Nanobody substitutions against an HTH arsR-type domain-containing protein

The target is an HTH arsR-type domain-containing protein from Erythrobacteraceae.

Target sequence, possibly a single domain: MELSNRLSALGHETRLKIVQALAERPEGMSSTDIAEHVGVMPTNTSSHLSVLRAAGLVSSEKKGRVVTYRLETEILKSVQANIGTLTKNHSNVSKNA

Starting nanobody, numbered sequentially along the chain: EVKLVESGGGLVQPGGSLRLSCAASGSSSPFLLMGWYRQTPGKQRDLVADIFSNGSTLYGDSVKGRFTISRDNTKNTVYLQMNSLKPEDTAVYYCYGVDSGLNEYWGQGTQVTVSS

Predicted complex (target, then binder):
């Protein structure tokens, strides 16, 4: 999955709120719980989750009878690392001099 | 122009089966995700099932193993096999897709009616 798609998926106010809610709840959340927590219509929540899943930032699993969604923290760490490389060459020169 | 075109809806008796199809025209590459939502009057659209290009699937809570989603990437087409249909499955079924650029698409909907 390309970095640009992951940034595009994160580049939406509602999707950022969803990611933040999932980061606070590592056990996962149902789409209904996400909608209530974020204050978004249930239909919009499902489609936002689909975009986040297509970008690889969120996964789903069946937990008992209920589908739950979880943040893919390893993928998010990869985004963080990639952004970090954009500044490293400038920082490394300054830091060690 | 990319379009999603559904087919296969109709009237069926309880316990019967239907197979929905949805073709994505105007796209040169497989969609990352294709699937189905359904809506009854006065309610929100609910996820029925979706499927990634690699074959990974997700089913909504309400279909409980009665429905099977599949896709043909060479035809950019998604299918929903609906078995053991119940009156509560009566709804408009919408095809849904996410392309490789994360653009979202919705079909126009096809009516499924389960009635004796």
């Amino acid at each position: 999955m390309e970095l640009s798609n992951r940034l595009s998926a994160l580049g939406h106010e509602t999707r950022l709120k969803i990611v933040q809610a999932l980061a606070e709840r590592p056990e996962g959340m149902s789409s209904t719980d996400i909608a209530e927590h974020v204050g978004v219509m249930p239909t919009n929540t499902s489609s936002h989750l689909s975009v986040l899943r297509a970008a690889g930032l969120v996964s789903s699993e069946k937990k008992g009878r209920v589908v739950t969604y979880r943040l893919e923290t390893e993928i998010l760490k990869s985004v963080q690392a990639n952004i970090g490389t954009l500044t490293k060459n400038h920082s490394n020169v300054s830091k060690n001099a | 122009e990319v379009k999603l075109v559904e087919s296969g809806g109709g009237l069926v008796q309880p316990g019967g089966s239907l197979r929905l199809s949805c073709a994505a025209s105007g796209s040169s590459s497989p969609f990352l995700l294709m699937g189905w939502y359904r809506q009854t009057p006065g309610k929100q659209r609910d996820l029925v099932a979706d499927i990634f290009s690699n074959g990974s699937t997700l089913y909504g809570d309400s279909v409980k193993g009665r429905f099977t989603i599949s896709r043909d990437n060479t035809k950019n087409t998604v299918y929903l096999q609906m078995n053991s249909l119940k009156p509560e499955d009566t709804a408009v079924y919408y095809c849904y897709g996410v392309d490789s650029g994360l653009n979202e698409y919705w079909g126009q909907g096809t009516q499924v009616t389960v009635s004796s």

All structures here are computer models, and all binding effects are predicted from them rather than measured.

1. Q: With the starting nanobody as the reference, what do Y59→N and L102→F do together?
A: They bring a large predicted loss. In the reference, binder Y59 in CDR2 only grazes target V67, while L102 in CDR3 rests against target N5, A9, A54 and A55. The mutant cannot be placed reliably on the target, so its contacts are unknown, and neither substitution can be blamed alone.

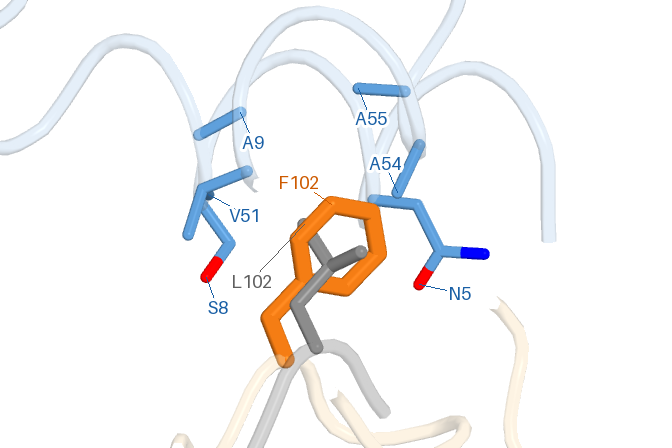
Binder L102→F near target N5, A9, A54 and A55, with the old side chain gray, the new one orange and target residues blue. The close-ups each come from a single predicted structure, whose polar contacts are dashed; a bond that most other predictions lack is treated as absent in the text.

2. Q: How does L32→F, in the binder's CDR1, compare with the reference?
A: It scores far below. The leucine lies against target A54, whereas the phenylalanine mutant has no dependable binding arrangement. An aromatic ring may be too bulky for this spot on the target helix.

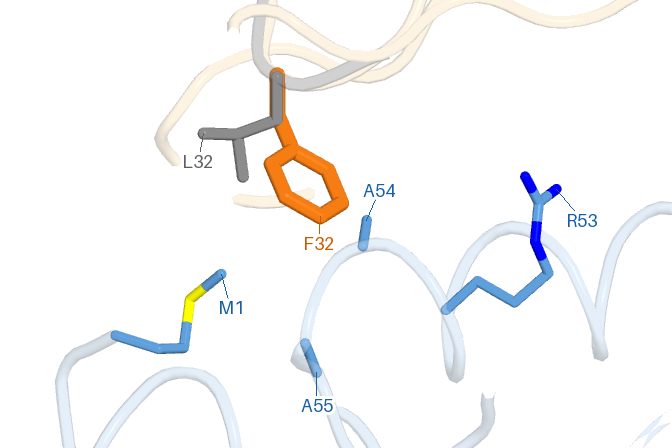
Binder L32→F, overlaid on the reference pose, with target M1, R53, A54 and A55.

3. Q: What about L32→I at the same binder position?
A: The predicted effect is positive, and this mutant becomes the reference. Isoleucine keeps leucine's size and hydrophobic character but branches closer to the backbone. It touches target A54 just as leucine does, and binder Q44 loses its hydrogen bond to target T43, so the contacts do not explain the gain.

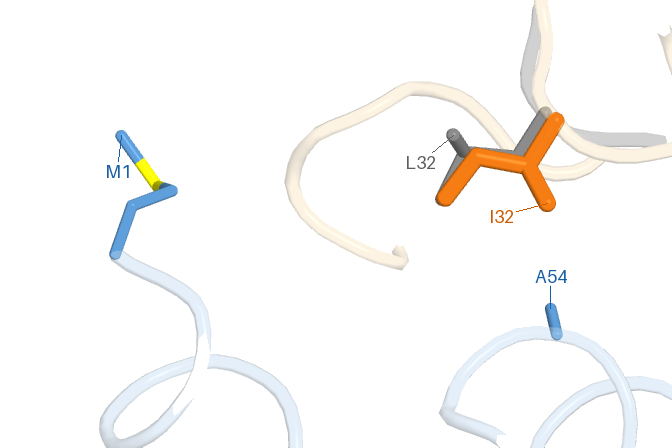
Binder L32→I beside target M1 and A54.

4. Q: What follows when the binder takes F52→V and L102→N?
A: The mutant is predicted to bind much more weakly. Binder F52 in CDR2 ordinarily covers target R53 and A54, and L102 meets the alanine-rich patch beside target N5. No trustworthy pose emerges for the mutant. Reduced nonpolar contact at both sites is a plausible cause, though their shares cannot be separated here.

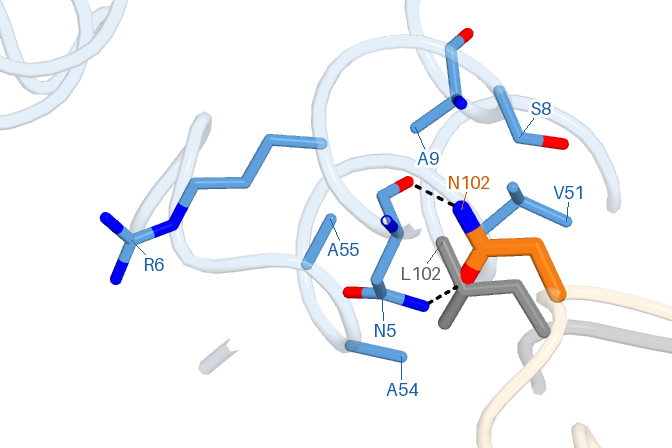
Binder L102→N among target N5, A9, V51, A54 and A55.

5. Q: How do the CDR2 substitutions F52→L and L58→V fare?
A: They give a predicted gain, and both enter the reference. Binder L52 only brushes target R53 and A54, which phenylalanine covered. V58 retains leucine's contacts with target R53 and V67 but no longer reaches S60. Elsewhere, binder D50 gains a hydrogen bond to target S50, and framework Y37 moves its hydrogen bond from target S50 to the backbone of S47. The smaller side chains may let the surfaces settle differently, but the credit belongs to the pair.

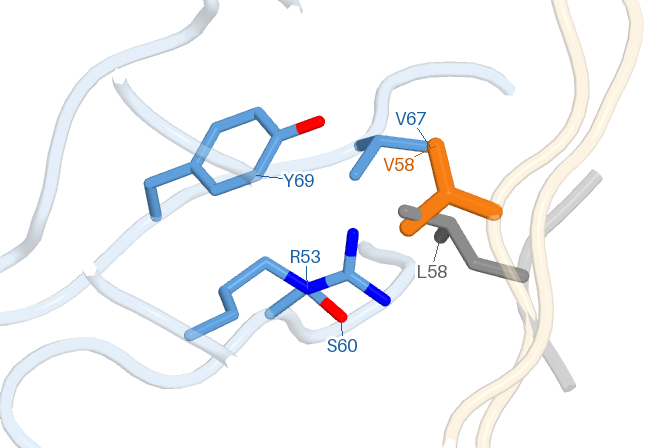
Binder L58→V with target R53, S60, V67 and Y69.

6. Q: What is the effect of D50→Q with V58→F, both in CDR2?
A: The predicted effect is strongly negative. In the reference, binder D50 forms a salt bridge with target R53 and a hydrogen bond with target S50, while V58 touches target R53 and V67. The mutant's placement is uncertain. Glutamine lacks the charge needed for a salt bridge, and phenylalanine could crowd its neighbours, so either might contribute.

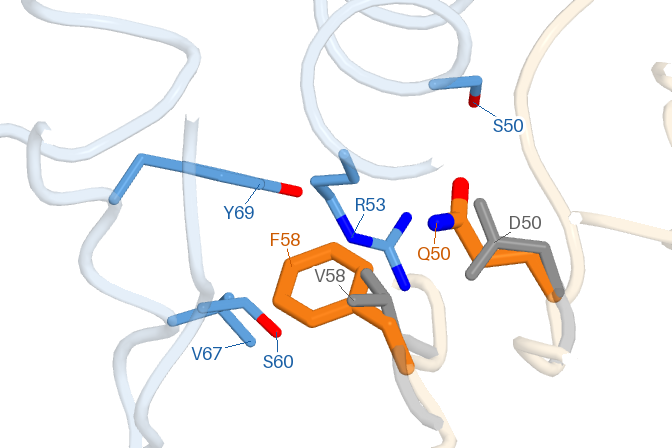
Binder D50→Q and V58→F, overlaid on the reference pose, with target S50, R53, S60, V67 and Y69.

7. Q: What does Y96→S do in the binder's CDR3?
A: It is predicted to destabilize the complex greatly. The tyrosine sits against target S50, and with serine in its place no convincing complex is found. Serine keeps a hydroxyl group, which suggests that the ring's surface or reach is what matters.

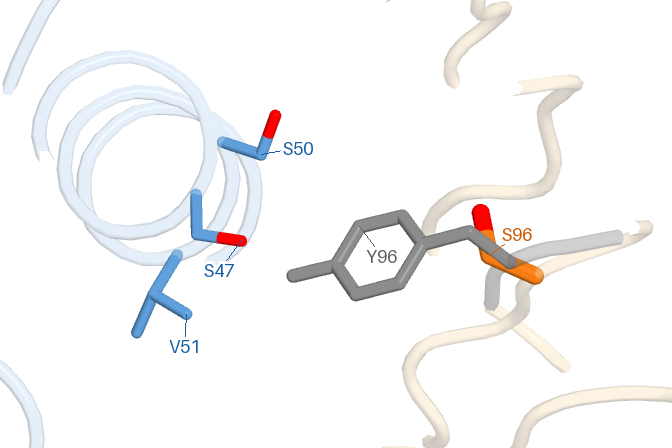
Binder Y96→S facing target S47, S50 and V51.

8. Q: Where does a binder with L52→M and S53→D stand?
A: It scores above the reference and replaces it, carrying both substitutions forward. Binder M52 lies against target R53, where leucine made only glancing contact with R53 and A54. Binder position 53 has no consistent target contact as either serine or aspartate. Meanwhile, binder D50 loses its hydrogen bond to target S50, and V58 loses contact with target R53. Flexible methionine may fit better along the arginine, but a contribution from D53 cannot be excluded.

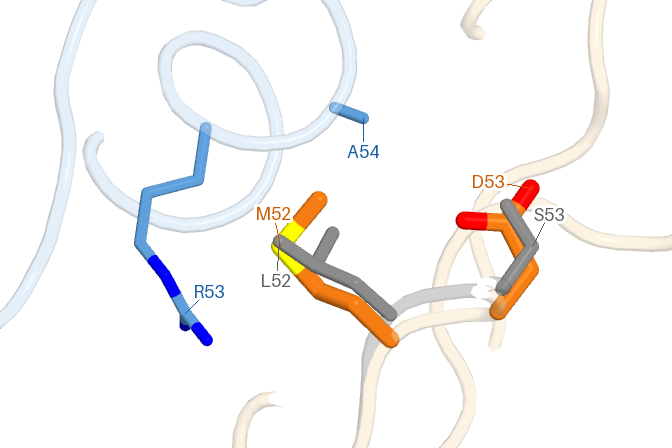
Binder L52→M and S53→D near target R53 and A54.

9. Q: What happens with D50→Y and L102→V in the binder?
A: A large predicted loss results. In the current reference, D50 pairs with target R53, and L102 nestles against target N5, V51, A54 and A55. The mutant yields no reliable pose. Tyrosine trades the negative charge for bulk, and valine has less reach than leucine, so both are possible causes.

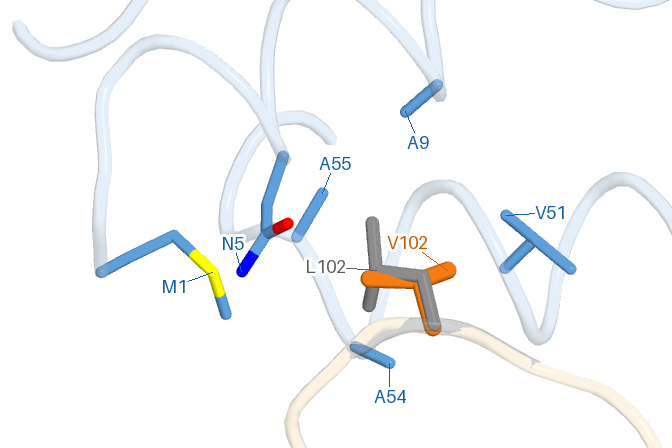
Binder L102→V, overlaid on the reference pose, with target N5, V51, A54 and A55.

10. Q: How does the binder respond to M52→E and L102→T?
A: It is predicted to bind far more weakly. Where methionine simply leaned on target R53, E52 forms a salt bridge with it and also touches and hydrogen-bonds to target Y69. T102 keeps target N5, A54 and A55 but loses V51. The nanobody also sits differently on the target, so the attractive new contacts may come at the cost of the overall fit.

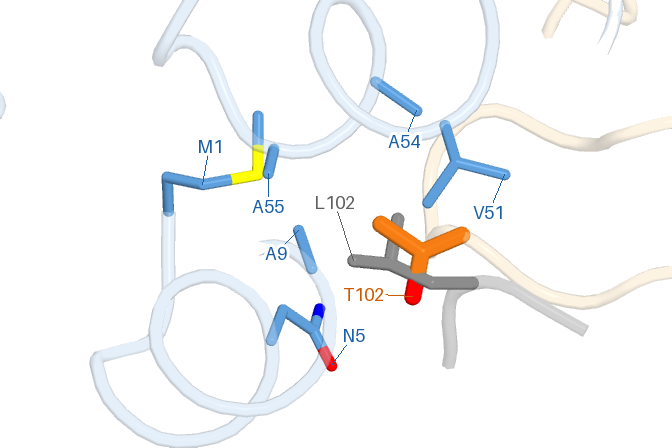
Binder L102→T with target N5, V51, A54 and A55.

11. Q: What if L102→T is paired with L33→H in CDR1?
A: This mutant scores far below the reference. Binder L33 normally contacts target S50, and L102 covers the patch around target V51 and A54. The new contacts cannot be assigned with confidence. Both substitutions put a more polar residue in place of leucine, which may suit these sites poorly, but neither is tested alone.

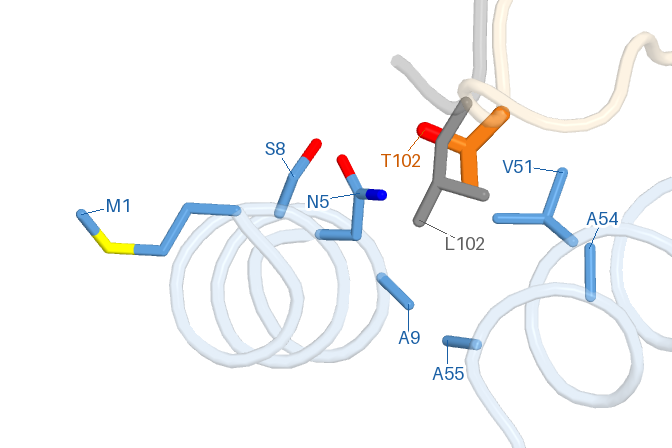
Binder L102→T near target N5, S8, A9, V51, A54 and A55.

12. Q: What does the binder substitution M52→K do by itself?
A: Its predicted effect is negative. Lysine preserves methionine's contact with target R53 and adds a hydrogen bond to that residue's backbone, while binder D50 regains its hydrogen bond to target S50. Placing a positive charge beside the positive arginine may cost more than these bonds return.

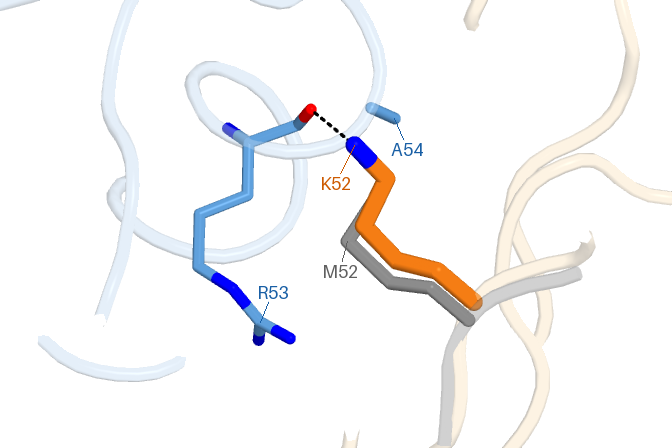
Binder M52→K beside target R53 and A54.

13. Q: How does L102→N fare as the binder's only substitution?
A: It gives a predicted loss. Leucine contacts target N5, V51, A54 and A55, whereas asparagine touches V51 and hydrogen-bonds to the backbone of N5. The polar bond apparently does not make up for leaving the alanines. The loss is milder than in mutant 4, though that mutant also carries F52→V and has a different reference.

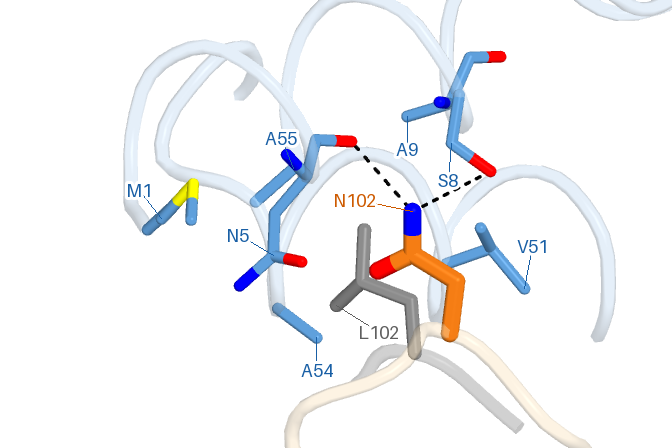
Binder L102→N with target N5, V51, A54 and A55.

14. Q: What comes of Y96→E and G101→I in CDR3?
A: Together they are predicted to destabilize the complex severely. Binder Y96 now lies across target S47 and S50 and hydrogen-bonds to the S47 backbone, while G101 just skims target N5. The mutant has no well-defined pose. Losing the ring could be enough, as mutant 7 suggests, although replacing flexible glycine might also strain the loop.

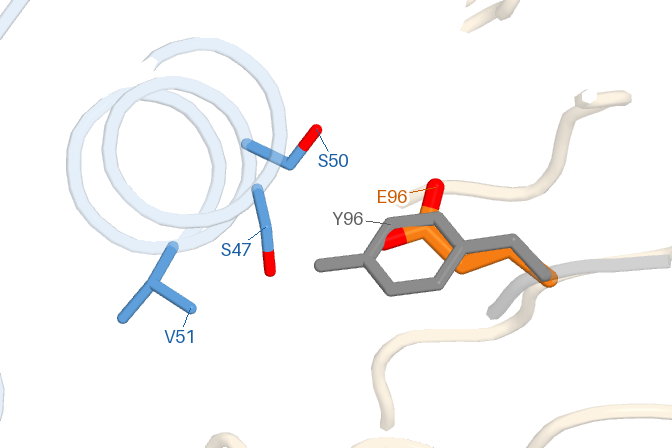
Binder Y96→E facing target S47, S50 and V51.

15. Q: What is the result of D50→N in the binder?
A: The predicted loss is large. Aspartate forms the salt bridge to target R53, and the asparagine mutant cannot be positioned with any certainty. Because asparagine is nearly the same size and shape but neutral, this comparison points to the negative charge as the important feature.

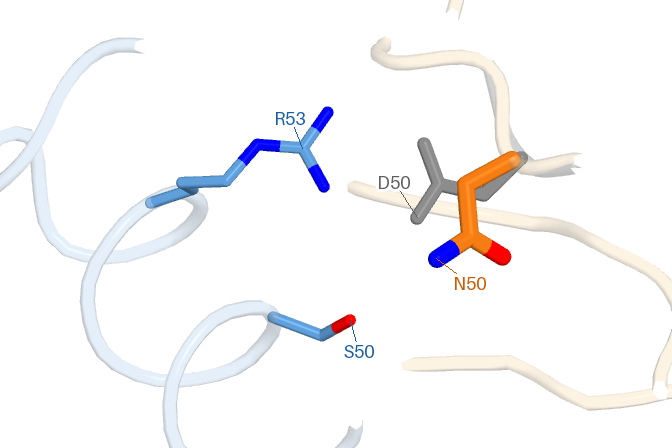
Binder D50→N, overlaid on the reference pose, with target S50 and R53.

16. Q: What happens when I32→L restores the binder's original residue?
A: Predicted binding is essentially unchanged, and the reference keeps I32. Both side chains rest on target A54. The advantage of isoleucine in mutant 3 therefore seems to depend on the surrounding sequence, which has since changed in CDR2.

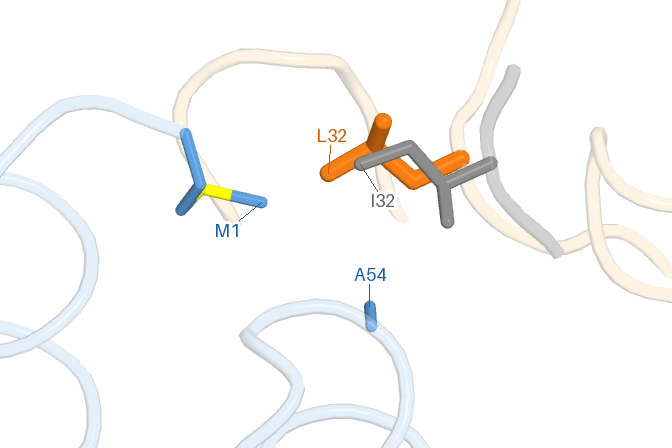
Binder I32→L beside target M1 and A54.

17. Q: How does the binder do with L102→F alone?
A: It scores far below the reference. Phenylalanine keeps leucine's contacts with target N5, V51, A54 and A55 and extends to M1 and A9. Binder D50 also regains its hydrogen bond to target S50, and V58 its contact with target R53. However, binder Y96 comes away from target S50, and S100 loses its backbone hydrogen bond to target N5. The larger ring may gain its extra contact by displacing the rest of CDR3.

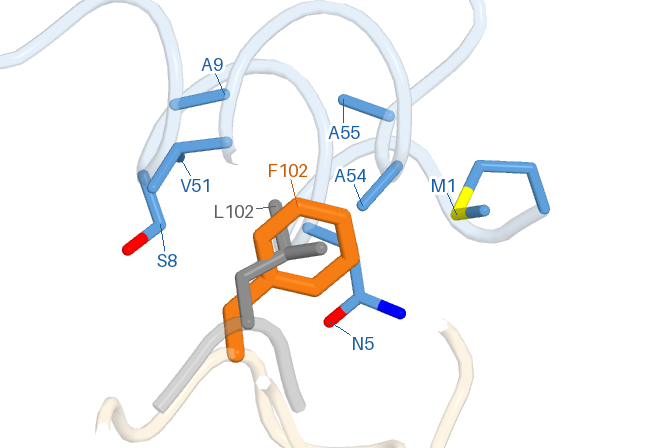
Binder L102→F among target M1, N5, A9, V51, A54 and A55.

18. Q: What do D50→Y and M52→F do together in CDR2?
A: Their predicted effect is strongly negative. Both reference residues engage target R53, D50 through charge and M52 through close contact, and the mutant finds no credible pose. Since the starting nanobody accommodates F52, the missing aspartate is the likelier cause, though neighbouring rings could also crowd each other.

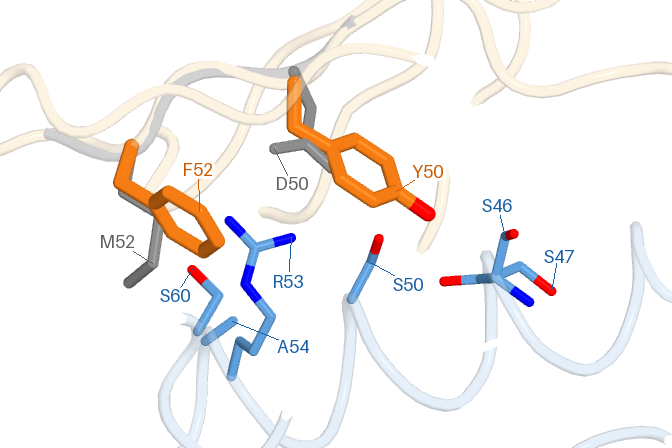
Binder D50→Y and M52→F, overlaid on the reference pose, with target S50, R53 and A54.

19. Q: How do S100→D and L102→Q in CDR3 compare with the reference?
A: The mutant is predicted to bind much more weakly. Binder position 100 keeps its backbone hydrogen bond to target N5, a bond that needs no particular side chain. Q102 retains target N5, V51 and A55 and adds S8, but loses A54. A polar amide may suit this largely nonpolar patch poorly, although the new charge at binder position 100 could also matter.

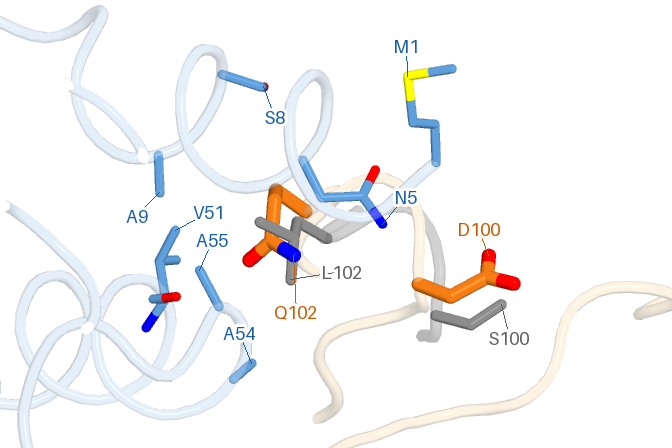
Binder S100→D and L102→Q with target N5, S8, V51, A54 and A55.

The best design overall is mutant 8, which differs from the start by L32→I, F52→M, S53→D and L58→V. It is predicted to bind far more tightly than the starting nanobody, and its interface is modelled with confidence.

Final sequence: EVKLVESGGGLVQPGGSLRLSCAASGSSSPFILMGWYRQTPGKQRDLVADIMDNGSTVYGDSVKGRFTISRDNTKNTVYLQMNSLKPEDTAVYYCYGVDSGLNEYWGQGTQVTVSS

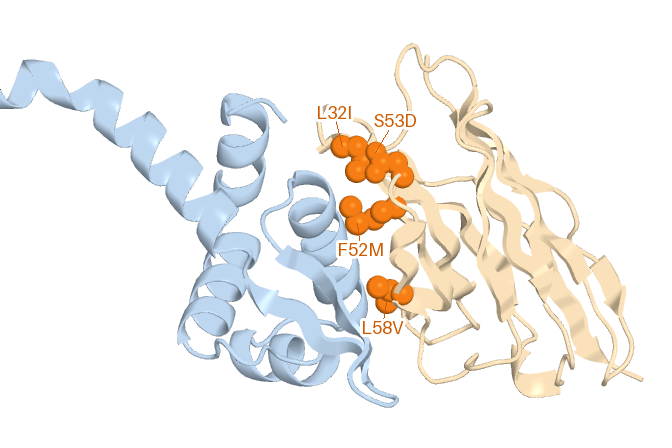
The whole final complex, with the target pale blue, the binder pale orange and the side chains that differ from the start as orange spheres.

Against this target, the predictions favor a binder that keeps D50, Y96 and L102. D50 supplies a negative charge for target R53, and even the closely similar asparagine brings a large predicted loss. Y96 lays an aromatic ring over target S47 and S50 and hydrogen-bonds to the S47 backbone. L102 offers a medium-sized hydrophobic side chain to target N5, V51, A54 and A55. Both polar asparagine and bulky phenylalanine score below it when tested alone.

Around these anchors, the predictions favor nonpolar side chains of moderate size: isoleucine or leucine at binder position 32 against target A54, methionine at 52 against target R53, and valine at 58 against target V67. The evidence for methionine and valine comes mainly from paired substitutions. Binder L33, V98, S100 and E104 add further contacts, and framework Y37, Q44 and R45 meet the target between M41 and S47, but none of these is varied on its own.

The changes to avoid, by these predictions, are removing the charge at binder position 50, removing the ring at 96, replacing the leucine at 102, and introducing phenylalanine at 32 or lysine at 52. An added hydrogen bond, salt bridge or wider contact does not by itself ensure a predicted gain, so each is best judged alongside what happens to the rest of the interface.